Researcher: A phenylalanine on a helix offers the only aromatic ring in this site on elongation factor Ts from the Bacteroidota/Chlorobiota group. How does the nanobody meet it?

The target sequence is MHPGNKLASLVGFNLSSVDNIEDIGKNIAMQIAAMNPLGLNEADITQDIIDKEVEIGKDLARQEGKPEEMLEKIAMGRLKKFFKENTLINQTYIKDSKKTVMQYLKDANTDLRIGSFKRVSLG

The starting nanobody is QVQLQESGGGLVQAGGSLRLSCAASGRTDSIKVMGWFRQAPGKEREFVAAVYLNIDYTYNADSVKGRFTISRDNAKNTVSLQMNSLKPEDTAVYYCAASRGLQVRLPSFAYWGQGTQVTVSS

In silico complex, binder last:
Amino acid sequence: MHPGNKLASLVGFNLSSVDNIEDIGKNIAMQIAAMNPLGLNEADITQDIIDKEVEIGKDLARQEGKPEEMLEKIAMGRLKKFFKENTLINQTYIKDSKKTVMQYLKDANTDLRIGSFKRVSLG
Amino acid sequence: QVQLQESGGGLVQAGGSLRLSCAASGRTDSIKVMGWFRQAPGKEREFVAAVYLNIDYTYNADSVKGRFTISRDNAKNTVSLQMNSLKPEDTAVYYCAASRGLQVRLPSFAYWGQGTQVTVSS
């Protein structure tokens, strides 16, 4: 018998009396499990991660033959996509690709926000 | 080496609007992020909004998304915060801040203005 890989995700909200909050919580927990965000928003992304992503972007632009003086600007432009894919509130909502996670929350209640989340590999 | 000067604070009724401005002077060529923080009495200073100057990308705190808009004036090293639909909870001293790095956390901001008071009455 081998240990199975199990994934658990938990989400906390700033409000408890929102209609359907349990279903909203399940949907966001599925998002976290499926999309593995690095943090809630841009402030959760550390400088060392940002620096690494900028260097990757510069290397890719250099491989495409872009001028050396343009590499940082091109890499910075690619950082926008990195934030969208790797921060929870900016991710495309997996159950409705026309919304971000933030838009989904605001549609349920304009004051609803995620306070915290955790994604844990069990096993 | 970098001086930040805020303007535009004041008293406003709930539901109203106010526009803050921050002018940067001095050695601004290495500044990558400018933004706004706020601090209410007895509370921790908290992030409001930031703009990444190279790519004109903005990031707003969740509590102000849809109500506040940060923008920059490329002709003047000036960053503005348009605050709409103001609530009494927005009452605070608002500080302009600037960073040479790309992280938008409070410790990354090395340069600060003196602050401008915003008071929102019921």

Modeller: Every structure and outcome here comes from computation, not measurement. That ring is the target's F83, and the binder's Y52 and Y57, both in CDR2, lie against it. CDR3 runs along the target's A43, T46, Q47 and I50. Each variant is compared with the template, meaning the best design so far.

Researcher: What does the binder replacement Y57R do in CDR2?

Modeller: It scores below the template. The tyrosine hydrogen-bonds to the target's E42 and rests against K80 and F83, whereas the arginine variant has no reliably predicted pose. Arginine could in principle pair with E42, but it may lack the right shape for F83 and be repelled by K80.

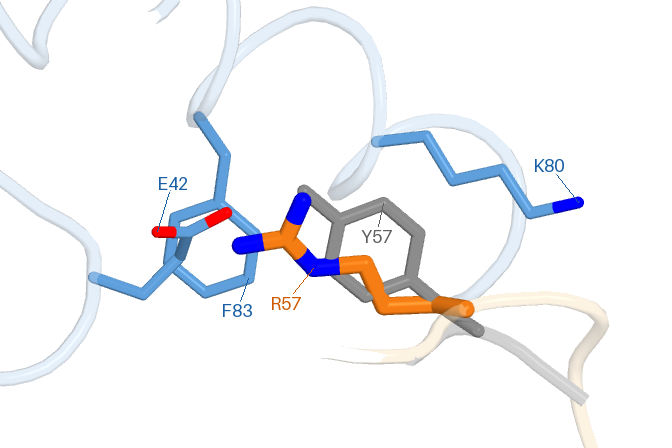
Y57R is laid onto the template's pose, with the old side chain gray, the new one orange and target residues E42, K80 and F83 blue. Each close-up shows one of several predicted models, with close polar atoms joined by dashes; the text follows the consensus of the predictions, so the two can differ.

Researcher: And Y57F, at the same position?

Modeller: That is computed to be unfavorable, so Y57 stays. No dependable pose emerges to show new contacts. Phenylalanine lacks only the hydroxyl, which suggests that the hydrogen bond to the target's E42 matters and a ring alone is insufficient.

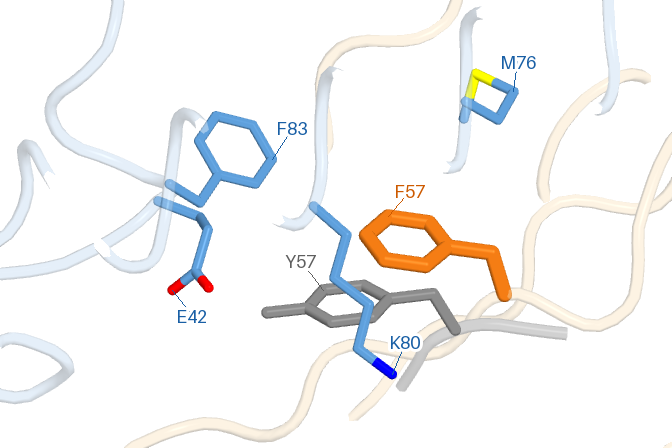
Y57F is shown with target residues E42, M76, K80 and F83.

Researcher: How does V104H fare in CDR3?

Modeller: It is expected to reduce affinity. Valine sits against the target's A43, while the histidine variant cannot be placed with confidence. A larger, more polar ring probably fits poorly where a compact side chain meets the alanine's methyl group.

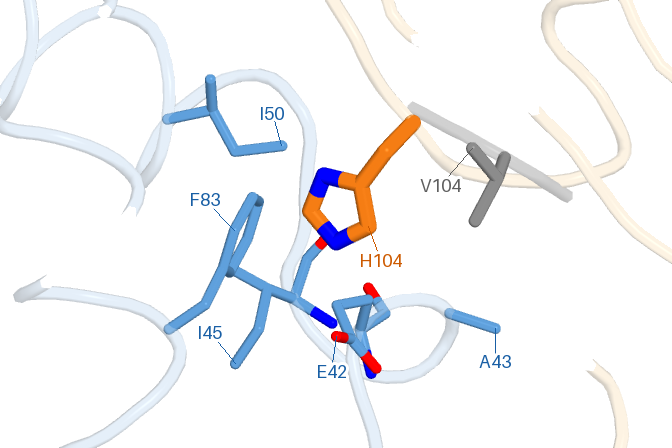
V104H is laid onto the template's pose near target residues E42, A43, I45, I50 and F83.

Researcher: What about Y52W in CDR2?

Modeller: It scores far above the template and is carried forward. Tyrosine contacts the target's F83, and tryptophan keeps that contact while also reaching E42. Its broader ring system plausibly covers this patch more completely. Elsewhere, the binder's framework residue D62 loses contact with the target's M102.

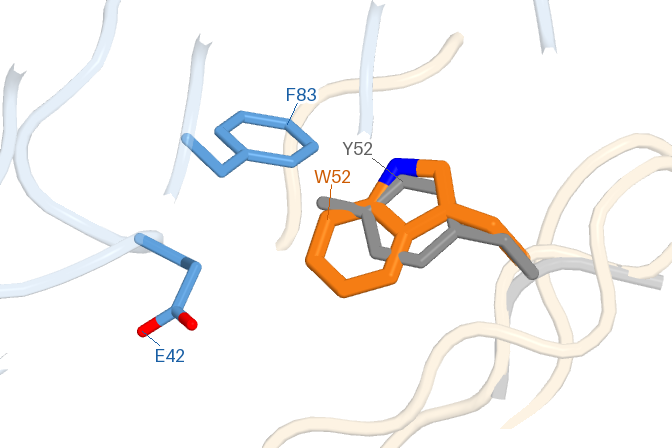
Y52W is shown with target residues E42 and F83.

Researcher: What happens with L102Q in CDR3?

Modeller: The variant scores about level with the template, so leucine stays. Both residues touch the target's I50 and hydrogen-bond through their backbone to Q47. Glutamine gives up the target's M76 and leans on Q47 instead, while the binder's R105 gains contact with the target's A43. These changes may offset one another.

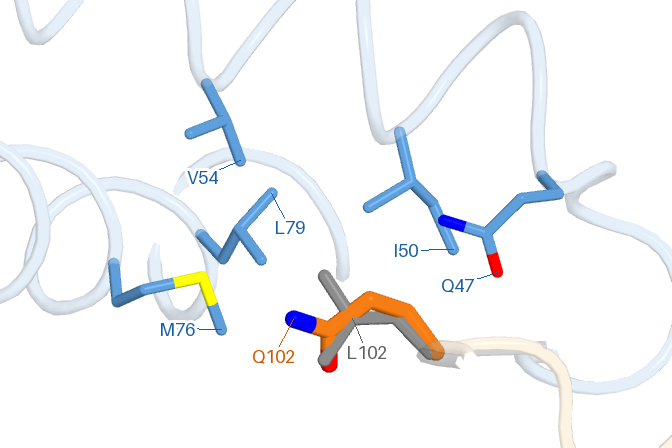
L102Q is shown among target residues Q47, I50, V54, M76 and L79.

Researcher: And I55Y in CDR2?

Modeller: It is computed to be strongly unfavorable. Isoleucine nestles against the target's M76 and K80, and the tyrosine variant yields no trustworthy pose. Methionine and the hydrocarbon stretch of lysine suit an aliphatic partner, and a long, rigid ring may be too bulky there.

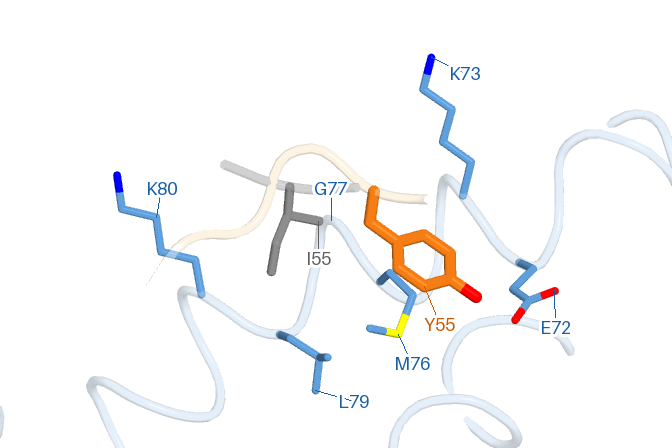
I55Y is shown with target residues including M76, G77, L79 and K80.

Researcher: How does W52M compare?

Modeller: It scores far below the template. Tryptophan spans the target's E42 and F83, but with methionine the binder's placement is uncertain. Although hydrophobic, a thin, flexible chain presumably cannot stand in for a broad aromatic face.

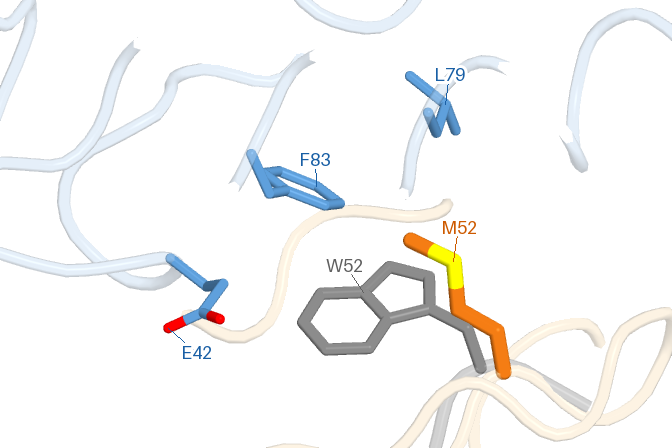
W52M is shown with target residues E42, L79 and F83.

Researcher: What does N54D do in CDR2?

Modeller: It is expected to enhance affinity and joins the template. Asparagine lies against the target's M76, which aspartate only grazes, so the contacts do not explain the gain. The new negative charge might suit nearby target lysines, but no salt bridge from D54 is predicted.

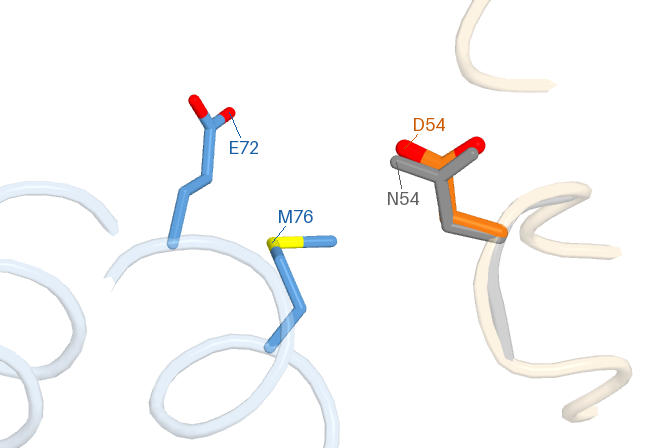
N54D is shown with target residues E72 and M76.

Researcher: And W52V?

Modeller: A large reduction in affinity is expected. The valine variant has no credible pose to compare with tryptophan's contacts at the target's E42 and F83. Its short, branched side chain probably cannot bridge that surface.

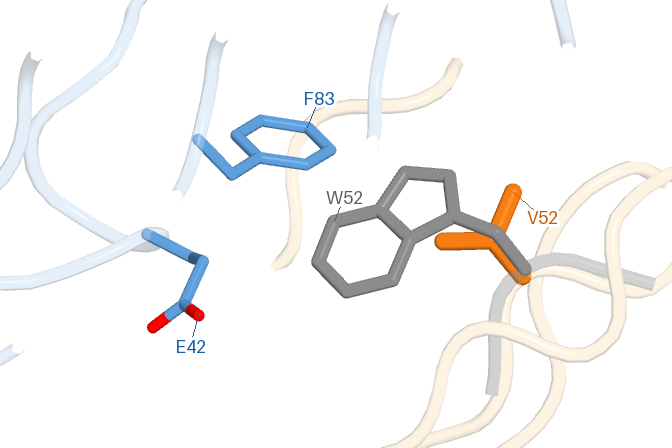
W52V is shown beside target residues E42 and F83.

Researcher: What comes of Q103E in CDR3?

Modeller: It is computed to be favorable, and the template now carries it alongside W52 and D54. Like glutamine, glutamate rests on the target's T46 and Q47, hydrogen-bonds to Q47 through its own backbone, and also bonds to Q47's backbone. Meanwhile, the salt bridge from the binder's K32 to the target's E72 disappears. The replacement adds charge with little change in shape, and the contacts leave the benefit unexplained.

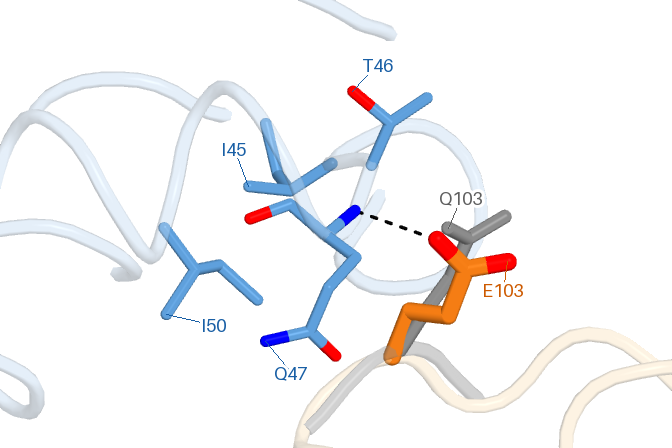
Q103E is shown with target residues I45, T46, Q47 and I50.

Researcher: What about G101R in the same loop?

Modeller: Predicted affinity is essentially unchanged, and glycine remains. Glycine just brushes the target's Q47, while arginine makes fuller contact with it. That extra contact may be too modest to repay the cost of ordering a long side chain.

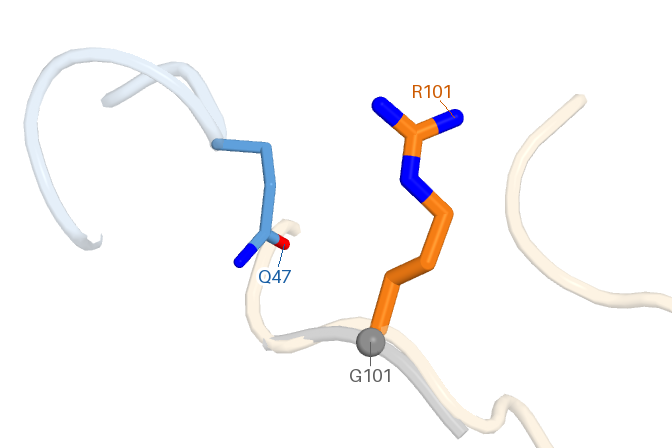
G101R is shown beside target residue Q47.

Researcher: How does Y59G fare in CDR2?

Modeller: This variant scores below the template. Tyrosine hydrogen-bonds to the target's N41 and lies across N41, E42 and A43, whereas glycine scarcely reaches E42. Framework contacts shift too: the binder's F47 meets the target's A43, its D62 moves from the target's R113 to I89, and its S63 takes over at R113. These apparently fail to make up for the missing ring and hydroxyl.

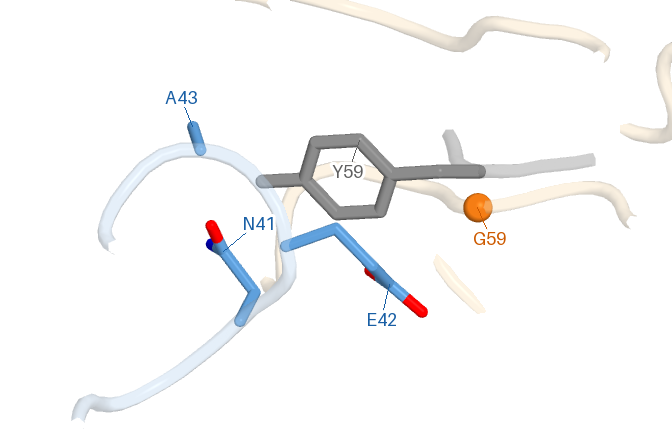
Y59G is shown with target residues N41, E42 and A43.

Researcher: What does W52Y, restoring the starting residue, do in this template?

Modeller: It is computed to be unfavorable. Tyrosine retains the target's F83 but loses E42, and the binder's E103 loses its backbone hydrogen bond to the target's Q47. This supports the inference that the larger ring covers the patch better, perhaps also helping to seat CDR3.

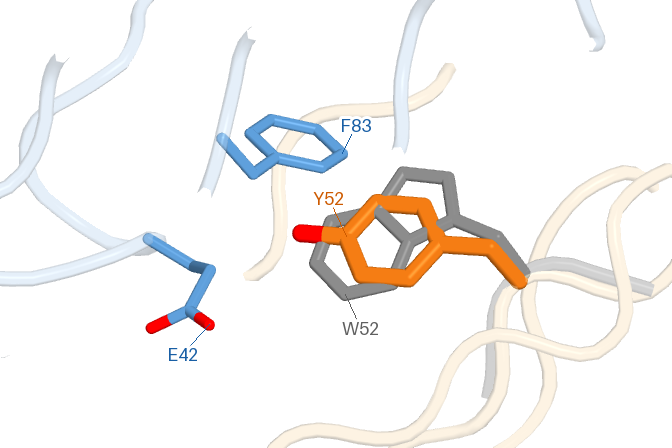
W52Y is shown with target residues E42 and F83.

Researcher: And R105P in CDR3?

Modeller: It scores far below the template. Arginine only skims the target's A43 and T46, and the proline variant has no reliable pose, so direct contacts hardly explain the drop. Proline restricts the backbone and removes a positive charge, either of which could disturb the loop.

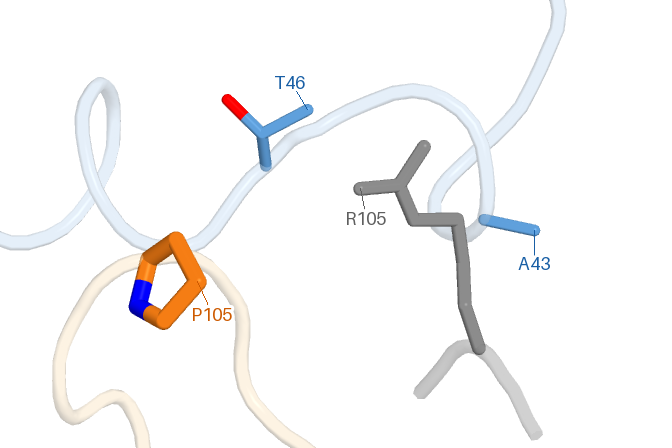
R105P is laid onto the template's pose beside target residues A43 and T46.

Researcher: What about R105D?

Modeller: It is expected to reduce affinity sharply. Arginine's light contact with the target's A43 and T46 again gives way to an uncertain pose. Since aspartate also fares badly, proline's rigidity cannot be the whole story at this position. Arginine may support the loop's shape or complement the negative charge around the target's E42.

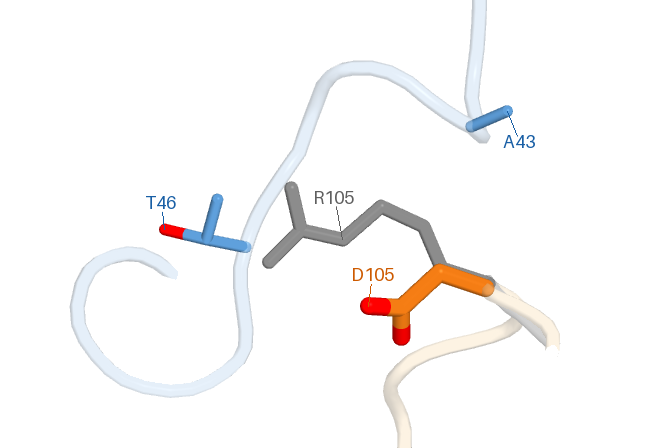
R105D is laid onto the template's pose near target residues A43 and T46.

Researcher: How does L102N compare?

Modeller: It scores below the template. Asparagine keeps the backbone hydrogen bond to the target's Q47 and the contact with I50 but loses M76, while the binder's K32 regains its salt bridge to the target's E72. Glutamine also loses M76, at no evident cost, so length may be the difference: the shorter asparagine gains no compensating packing against Q47.

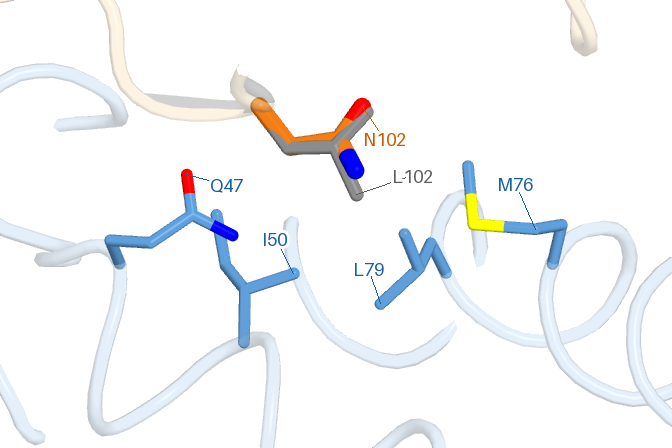
L102N is shown with target residues Q47, I50, M76 and L79.

Researcher: Which design comes out best overall?

Modeller: The one carrying Y52W, N54D and Q103E. It scores far above the starting nanobody, and its interface is predicted with confidence.

Its sequence is QVQLQESGGGLVQAGGSLRLSCAASGRTDSIKVMGWFRQAPGKEREFVAAVWLDIDYTYNADSVKGRFTISRDNAKNTVSLQMNSLKPEDTAVYYCAASRGLEVRLPSFAYWGQGTQVTVSS

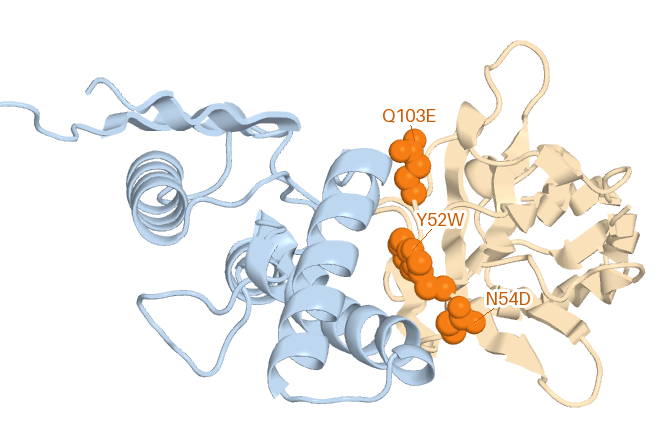
The whole final complex is shown with the target pale blue, the binder pale orange and the side chains that differ from the start as orange spheres.

Researcher: What does this target want from a binder, then?

Modeller: The predictions favor an aromatic CDR2 surface. That means tryptophan at 52 over the target's E42 and F83, tyrosine at 57 hydrogen-bonding to E42 while lying along K80, F83 and K84, and tyrosine at 59 bonding to N41. Beside these, they favor isoleucine at 55 against the target's M76 and K80.

In CDR3, they favor backbone hydrogen bonds from 102 and 103 to the target's Q47, with leucine or glutamine at 102 and a compact valine at 104 against A43. Charge preferences depend on position: acidic side chains score above their amides at 54 and 103, while arginine is preferred at 105, all for reasons the contacts leave open.

The predictions argue against smaller or nonaromatic residues at 52, bulky rings at 55 and 104, and losing the hydroxyl at 57 or the side chain at 59. They also disfavor asparagine at 102 and proline or aspartate at 105.